# Nanobody design against a bacterial YkgJ family cysteine cluster protein

Target, a YkgJ family cysteine cluster protein: MSKAKKTAALKRLADLYRRMDEAYAAAAEPLELTCAGCADSCCETVFRHHTYVEWAGLWAGLSALPAPRQAEIREAAENWLRRHQNPPLPGVRPRVPCPLSAESPEGLRCGLYEVRPMVCRLHGVPNVLLHPRTGKSAFPGCDRAQSLAKTCEPAPLDRTPLLTELARLEMEMVGRERMGKLPRVDLTIAEMILLGQPKI

Starting nanobody, numbered sequentially along the chain: QVQLVESGGGLVQPGGSLRLSCAASGFTFKYAYMNWYRQVPGQGLEWVTSINFKGDTNYADSVKGRFTVSRDNPKSTVSLQMNSLKPEDTGVYYCMAKDLLNRRKDHWGQGTQVTVSS

Predicted starting complex, target first:
Amino acid sequence: MSKAKKTAALKRLADLYRRMDEAYAAAAEPLELTCAGCADSCCETVFRHHTYVEWAGLWAGLSALPAPRQAEIREAAENWLRRHQNPPLPGVRPRVPCPLSAESPEGLRCGLYEVRPMVCRLHGVPNVLLHPRTGKSAFPGCDRAQSLAKTCEPAPLDRTPLLTELARLEMEMVGRERMGKLPRVDLTIAEMILLGQPKI
Amino acid sequence: QVQLVESGGGLVQPGGSLRLSCAASGFTFKYAYMNWYRQVPGQGLEWVTSINFKGDTNYADSVKGRFTVSRDNPKSTVSLQMNSLKPEDTGVYYCMAKDLLNRRKDHWGQGTQVTVSS
């Protein structure tokens, strides 16, 4: 894949991410949902991501960080994988933060916030997906959002058009022939870090 | 193409030892979760041992203390040292890998026969 084609796709991904953030804000506003003062650790949730374009976008952000920070993130990703491959008790989900978590004065924040994938961006608000092959999927929102929803009836964010655009962007970046030969992406952030740049 | 190839099986007397090897290719071996299974005659597939990417191991109770799993990441190999072998250990031993990229499919080798008999 040419460098120019990848660069163009990542610019369009950034624009799509901005539109996702706008959709999130519109869904959060009626709930008065913010993360201010929240004690939750949403980055301990095992999110899986499904596109090469998001994986490439993450690595564009990661590669721009100073080398010592990249090494810390890789070490955190290896710790995440170790804890998840061999948990101390059967059936107990380990509580390990995302390798990209960084301390800030406001608590834990994503250290690559601007390039975080769709699932990470949209997690807090109630949202739905209408997929023609798999049917309807719904998420009622994070714990805080669910509590706020008890006093109102929020319209969930419909992420179907956003996912459709993401899928088209991925196909344009990778190409139909190549997509048919590549493994399907089903990766956590830690796994994306450890596997390196996507080979597309 | 993912490929796992076992070797080192054979015929051994009770109390003897064998060392099995599994050569891997076609995936990122360093981070793979590696396993040994066995097919004992008249029984289903039985988990024997696992080794994670950091070298942490787990063993089935029936082999604990007698079998040792190890991995050599530069050579992309997993080994199973089997000591104090019993007739009950007779079976076909399979290497299995859980690859990070293709999590939906376990990768299996062809198996190697271990026979413990007088």
């Amino acid at each position: 894949m040419s460098k120019a084609k990848k660069t163009a796709a990542l610019k369009r991904l950034a624009d799509l991410y901005r539109r996702m953030d706008e959709a999130y804000a519109a869904a959060a506003e009626p709930l008065e949902l913010t993360c201010a003062g929240c004690a939750d650790s949403c980055c301990e949730t095992v999110f899986r991501h499904h596109t090469y374009v998001e994986w490439a976008g993450l690595w564009a952000g990661l590669s721009a960080l100073p080398a010592p920070r990249q090494a810390e993130i890789r070490e955190a990703a290896e710790n995440w994988l170790r804890r998840h491959q061999n948990p101390p008790l059967p059936g107990v989900r380990p509580r390990v933060p995302c390798p990209l978590s960084a301390e800030s004065p406001e608590g834990l924040r994503c250290g690559l916030y601007e390039v975080r994938p769709m699932v990470c961006r949209l997690h807090g608000v109630p949202n739905v997906l209408l997929h023609p092959r798999t049917g309807k999927s719904a998420f009622p929102g994070c714990d805080r959002a669910q509590s706020l929803a008890k006093t109102c009836e929020p319209a969930p964010l419909d992420r179907t058009p956003l996912l459709t655009e993401l899928a088209r962007l991925e196909m344009e970046m990778v190409g139909r022939e190549r997509m048919g030969k590549l493994p399907r992406v089903d990766l956590t952030i830690a796994e994306m870090i450890l596997l390196g740049q996507p080979k597309i | 193409q993912v490929q796992l190839v076992e070797s080192g099986g054979g015929l051994v007397q009770p109390g003897g030892s064998l060392r099995l090897s599994c050569a891997a290719s076609g995936f990122t071996f360093k981070y793979a979760y590696m396993n040994w299974y066995r097919q004992v005659p008249g029984q289903g597939l039985e988990w024997v041992t696992s080794i994670n990417f950091k070298g942490d191991t787990n063993y089935a109770d029936s082999v604990k203390g007698r079998f040792t799993v190890s991995r050599d990441n530069p050579k992309s190999t997993v080994s199973l040292q089997m000591n104090s072998l019993k007739p009950e250990d007779t079976g076909v031993y399979y290497c299995m890998a859980k690859d990070l990229l293709n999590r939906r499919k376990d990768h299996w080798g062809q198996g190697t026969q271990v026979t413990v008999s007088s």

All structures and binding effects described here are computed predictions, not measurements.

## Leu101 to Thr

For the Leu101 to Thr design, we'd expect much weaker binding than for the starting nanobody. Leu101, in CDR3, rests against target Trp55, Pro183, Leu187 and Leu195, whereas the mutant has no reliable placement. Threonine is shorter and more polar, so it probably covers this hydrophobic patch poorly. The starting design remains the current lead.

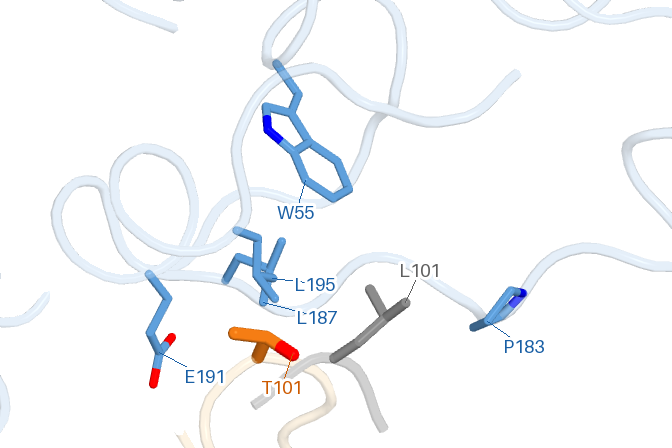
Leu101 (gray) to Thr (orange), overlaid on the earlier pose, with target Trp55, Pro183, Leu187 and Leu195 in blue. In every panel, a dashed line is a polar contact in that particular model; the text counts only contacts that most of the models share.

## Phe53 to Ser and Asn58 to Leu

Pairing Phe53 to Ser with Asn58 to Leu is predicted to impair binding severely. In the current lead's CDR2, Phe53 lies against target Glu78, Leu81 and Arg82, while Asn58 hydrogen-bonds to target Asn86. Serine gives up the ring's broad surface, and leucine's side chain cannot hydrogen-bond. Either could matter, and the new pose is uncertain.

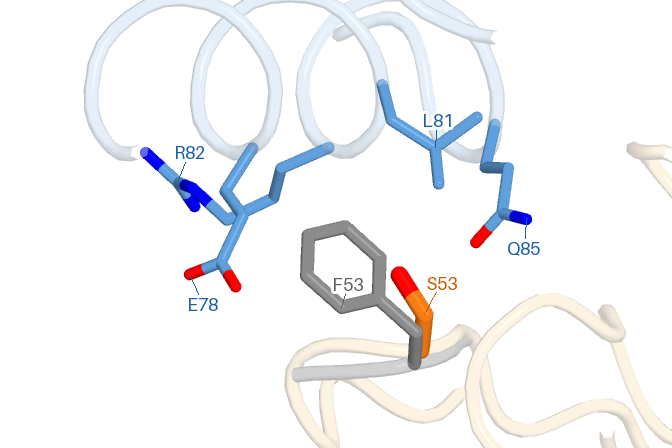
Phe53 to Ser, overlaid on the earlier pose beside target Glu78, Leu81, Arg82 and Gln85.

## Lys54 to Asn

Carrying Lys54 to Asn, the modelled complex appears far less stable than the current lead's. This CDR2 lysine forms a salt bridge with target Glu78 and leans on target Arg82; with asparagine, no dependable pose emerges. Lost charge is a tempting explanation, but asparagine's own polarity or backbone preferences could equally be responsible.

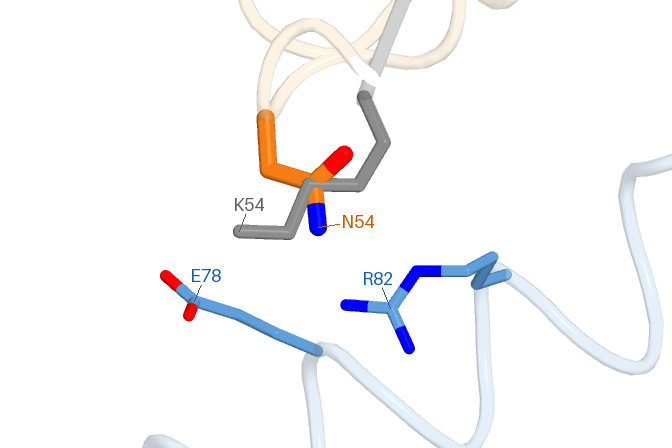
Lys54 to Asn, with target Glu78 and Arg82.

## Ala32 to Ser

With Ala32 to Ser, we'd expect binding to be much weaker than the current lead's. Ala32, in CDR1, only grazes target Gln85, and the mutant cannot be placed with confidence. The contacts do not explain so large a cost for an added hydroxyl.

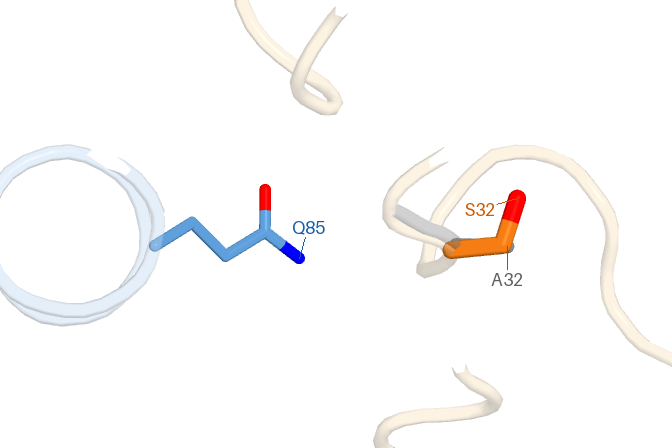
Ala32 to Ser, overlaid on the earlier pose near target Gln85.

## Leu101 to Phe

Leu101 to Phe is worth a look, because it improves predicted binding. The ring keeps leucine's contacts with target Trp55, Pro183 and Leu195, and touches Arg184 in place of Leu187. A larger, aromatic side chain probably fills this patch better. Elsewhere, binder Leu100 reaches target Leu194, while binder Asn58 loses its hydrogen bond to target Asn86 and binder Arg103 stops packing against target Arg48. This design becomes the current lead.

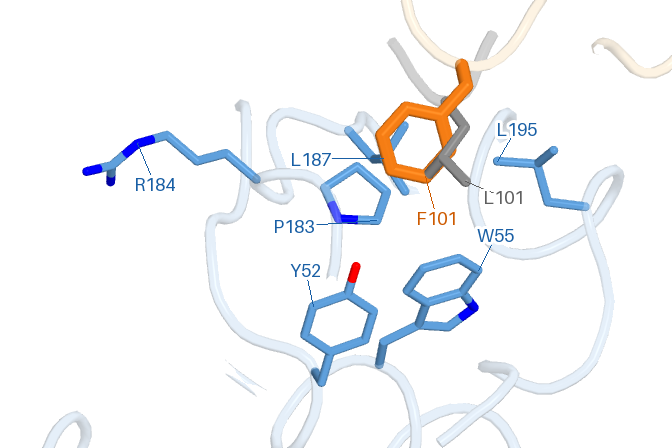
Leu101 to Phe, with target Tyr52, Trp55, Pro183, Arg184, Leu187 and Leu195.

## Phe53 to His, Phe101 to Met and Arg104 to Tyr

With Phe53 to His, Phe101 to Met and Arg104 to Tyr, the computed complex appears far less stable than the current lead's. Histidine brings polarity next to target Leu81, methionine replaces the ring against target Trp55, and tyrosine cannot keep CDR3's salt bridge to target Asp186. The pose is unresolved, and the three effects cannot be separated.

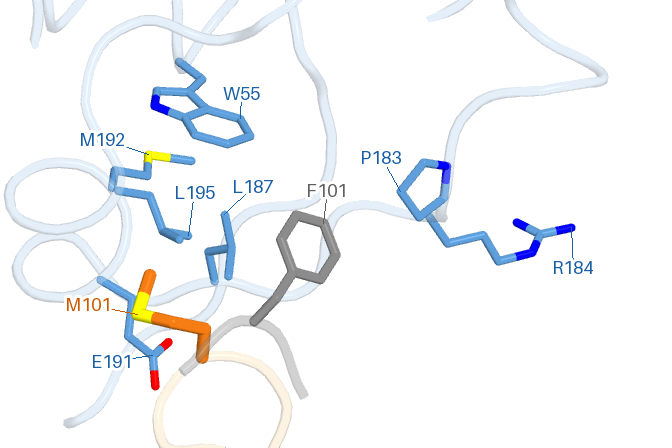
Phe101 to Met, overlaid on the earlier pose among target Trp55, Pro183, Leu187 and Leu195.

## Lys30 to Glu, Phe53 to Ile and Phe101 to Leu

For Lys30 to Glu, Phe53 to Ile and Phe101 to Leu together, we'd expect much weaker binding. Lys30, in CDR1, has no lasting target contact. Leucine at 101 undoes the earlier gain, and branched isoleucine may fit the target helix around Leu81 less well than a flat ring. With no trustworthy pose, each mutation's share is unknown.

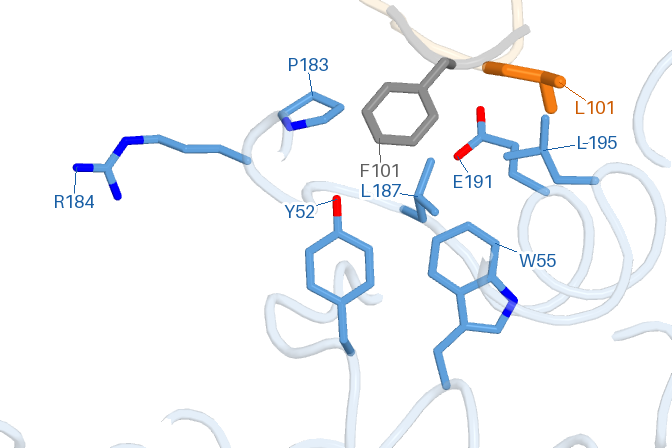
Phe101 to Leu, overlaid on the earlier pose among target Trp55, Pro183, Arg184 and Leu195.

## Leu100 to Phe

Leu100 to Phe is worth a look, because it sharply impairs predicted binding. In the current lead, this CDR3 leucine nestles among target Leu81, Glu191, Leu194 and Leu195. The mutant finds no convincing pose, which suggests that the space between these helices cannot take the ring that suits neighbouring binder position 101.

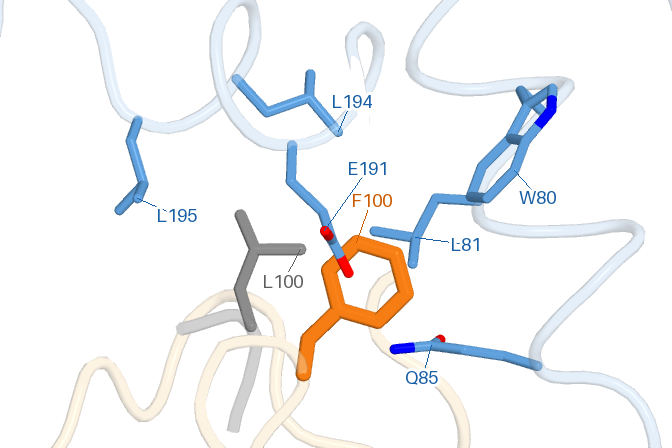
Leu100 to Phe, with target Trp80, Leu81, Glu191, Leu194 and Leu195.

## Tyr31 to Phe, Phe101 to Asp and Arg103 to Leu

Carrying Tyr31 to Phe, Phe101 to Asp and Arg103 to Leu, the modelled complex appears far less stable. CDR1 loses the hydroxyl that bonds to target Glu78, while CDR3 loses its salt bridge to target Glu191 and gains a charge where it faced hydrophobic residues. Any of these could contribute, and the resulting geometry is uncertain.

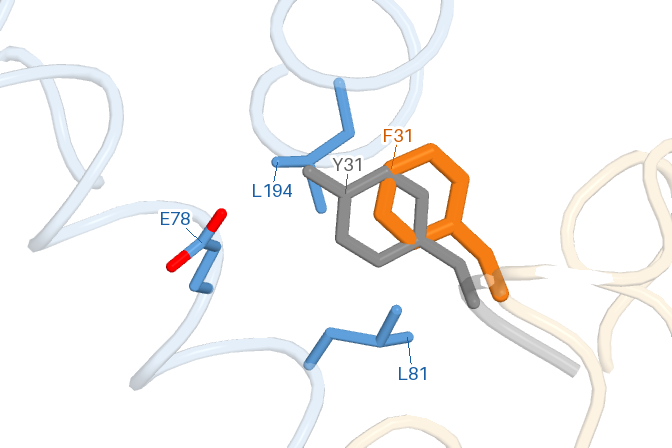
Tyr31 to Phe, with target Glu78, Leu81 and Leu194.

## Leu100 to Pro and Arg103 to Gln

For Leu100 to Pro with Arg103 to Gln, we'd expect binding to fall far below the current lead's. Proline lacks leucine's reach toward target Leu81 and Leu194 and may distort CDR3, while neutral glutamine cannot form a salt bridge with target Glu191. Both explanations are tentative, since the design has no reliable pose.

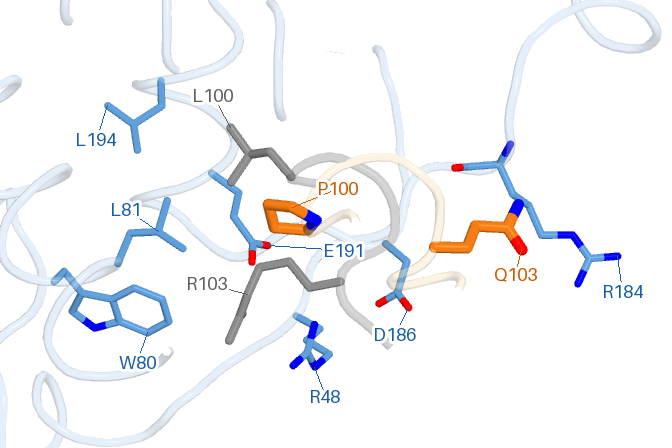
Leu100 to Pro and Arg103 to Gln, with target Arg48, Leu81, Glu191 and Leu194.

## Thr28 to Asp, Lys54 to Leu and Asp99 to Thr

Combining Thr28 to Asp, Lys54 to Leu and Asp99 to Thr is predicted to improve binding. Position 28, in CDR1, gives up a glancing touch on target Leu195, and position 99, in CDR3, has no persistent target contact before or after. Leu54 packs against target Arg82 as lysine does, though binder Asp56 loses its salt bridge to that arginine.

Removing a positive charge beside target Arg82 might help, but asparagine removes it too and fares badly, so nonpolar character may matter more. No mutation can be credited alone, and all three pass into the current lead.

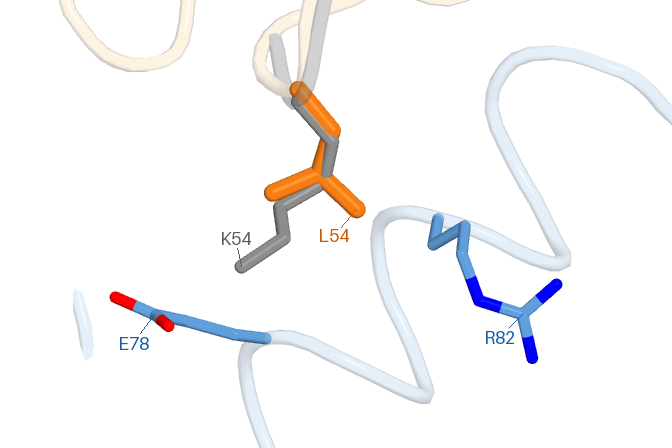
Lys54 to Leu, with target Glu78 and Arg82.

## Asp56 to Gly and Asp106 to Gly

With Asp56 to Gly and Asp106 to Gly, the computed complex appears far less stable than the current lead's. Neither aspartate, in CDR2 and CDR3 respectively, steadily engages the target in that lead, so contacts offer no explanation. The glycines may loosen the loops, but the pose is too uncertain to tell.

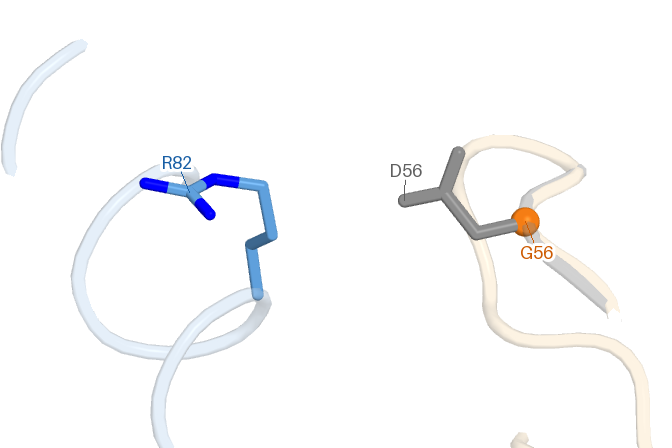
Asp56 to Gly, overlaid on the earlier pose near target Arg82.

## Tyr31 to His

For the Tyr31 to His design, we'd expect much weaker binding. In the current lead, Tyr31 hydrogen-bonds to target Arg74 and Glu78 and lies against Glu78, Leu81 and Leu194. Histidine keeps only the contact with target Leu81 and the backbone hydrogen bond to target Gln85. Binder Phe101 also loses a contact it makes in this lead with target Leu187. The smaller ring probably cannot span the polar and hydrophobic partners that tyrosine reaches.

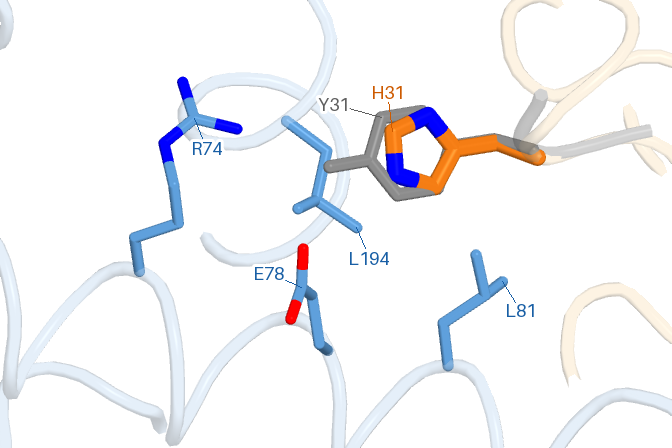
Tyr31 to His, with target Arg74, Glu78, Leu81 and Leu194.

## Asp56 to Gly, Asn58 to Ser and Lys98 to Gly

Together, Asp56 to Gly, Asn58 to Ser and Lys98 to Gly are predicted to impair binding greatly. These CDR2 and CDR3 positions have at most marginal target contact before or after, yet the nanobody shifts. Its Tyr31 leaves target Glu78 and Leu81 for Leu195, while its Tyr33 meets target Leu81 and hydrogen-bonds to target Glu191. The new contacts apparently fail to compensate, and added loop flexibility may underlie the shift.

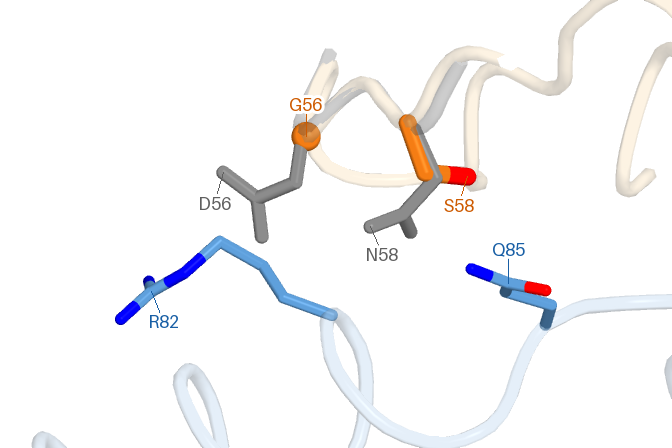
Asn58 to Ser and Asp56 to Gly near target Arg82 and Gln85, with the old binder overlaid on the new pose.

## Leu54 to Ala and Asn58 to Gln

Carrying Leu54 to Ala and Asn58 to Gln, the modelled complex appears more stable than the current lead's. Ala54 still rests against target Arg82, and Gln58 brushes target Asn86 much as asparagine does. These similar contacts do not explain the gain, though they suggest that position 54 needs little bulk. Both mutations join the current lead.

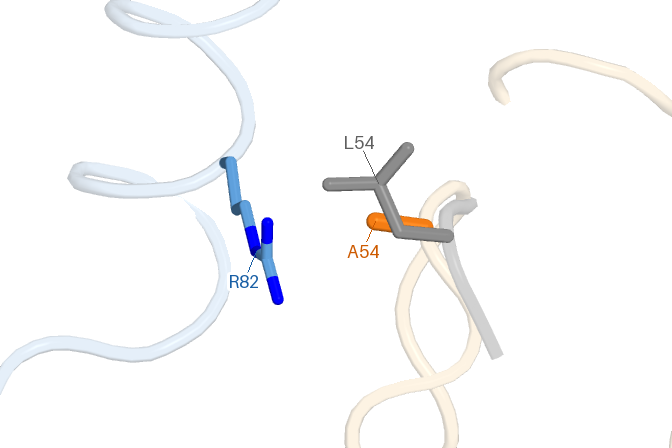
Leu54 to Ala, with target Arg82.

## Lys98 to Gly

With Lys98 to Gly alone, we'd expect weaker binding than the current lead's. Neither residue holds a target contact, so the effect seems indirect, perhaps through a more flexible CDR3. Binder Leu100 loses target Leu194, and binder Phe101 trades target Arg184 for Tyr52 and Val185. A new hydrogen bond from binder Gln58 to target Asn86 does not rescue the design.

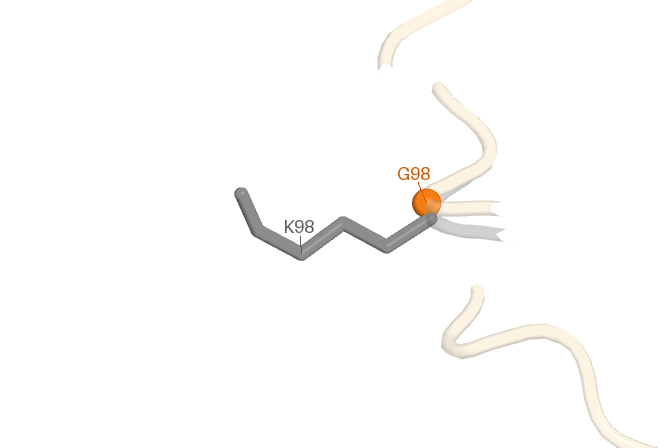
Lys98 to Gly, with no target residue close enough to show.

## Lys98 to Gly, Arg104 to Glu and Asp106 to Gly

The combination of Lys98 to Gly, Arg104 to Glu and Asp106 to Gly is worth a look, because it impairs predicted binding. Arg104 pairs with target Asp186 but sits near the like charge of target Arg48. Glu104 forms a salt bridge with that arginine instead, while binder Phe101 loses target Arg184. Neither glycine steadily touches the target. Since Lys98 to Gly is unfavourable alone, the charge reversal's own effect remains unknown.

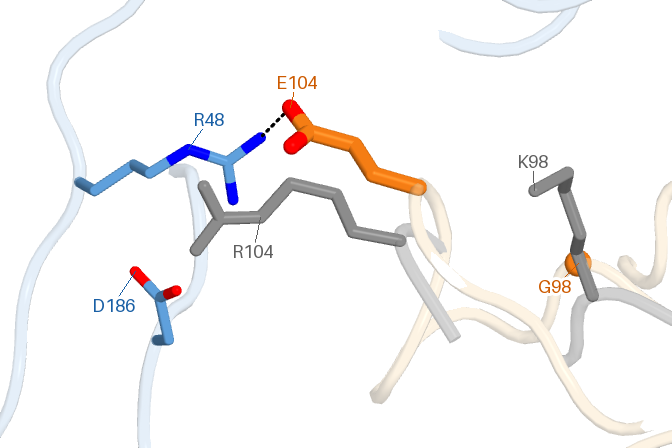
Arg104 to Glu and Lys98 to Gly, with target Arg48 and Asp186.

## The resulting design and what the target wants

The best design overall carries Thr28 to Asp, Lys54 to Ala, Asn58 to Gln, Asp99 to Thr and Leu101 to Phe. It is predicted to bind far better than the starting nanobody, and its interface is modelled with confidence.

Final sequence: QVQLVESGGGLVQPGGSLRLSCAASGFDFKYAYMNWYRQVPGQGLEWVTSINFAGDTQYADSVKGRFTVSRDNPKSTVSLQMNSLKPEDTGVYYCMAKTLFNRRKDHWGQGTQVTVSS

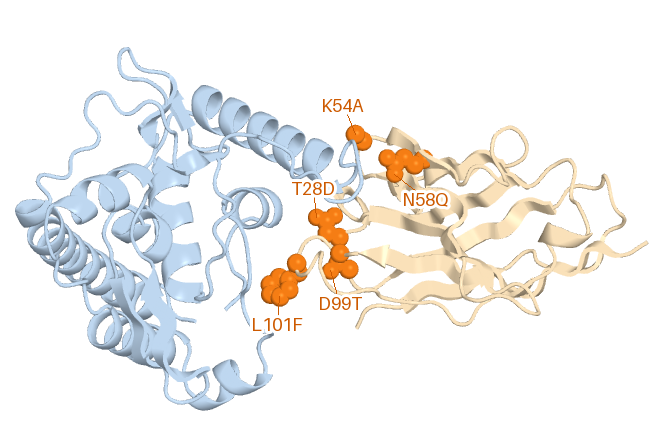
The final complex, with the target pale blue, the binder pale orange and side chains changed from the start as orange spheres.

The predictions favour a hydrophobic pair in CDR3. Binder position 100 suits leucine, set among target Leu81, Glu191, Leu194 and Leu195. Position 101 prefers phenylalanine, which in the final design covers target Trp55, Pro183, Arg184, Leu187 and Leu195. Nearby, binder Arg103 and Arg104 form salt bridges with target Glu191 and Asp186 respectively, although both lie close to target Arg48 and neither is tested alone.

Along the target helix from Arg74 to Gln85, the predictions favour binder Tyr31 for its reach and hydrogen bonds. They also support keeping Phe53, though it is only ever replaced alongside other mutations. Both make backbone hydrogen bonds to target Gln85, against which binder Tyr33 and Asn52 also pack. Beside target Arg82, the best design has a small nonpolar residue at 54, and its Asp56 again forms a salt bridge.

The predictions argue against a small polar residue at binder position 101, phenylalanine at 100, histidine at 31, serine at 32 and asparagine at 54. They also discourage new glycines in CDR2 and CDR3: every design that adds one is expected to bind more weakly, even where the replaced side chain has no lasting contact with the target.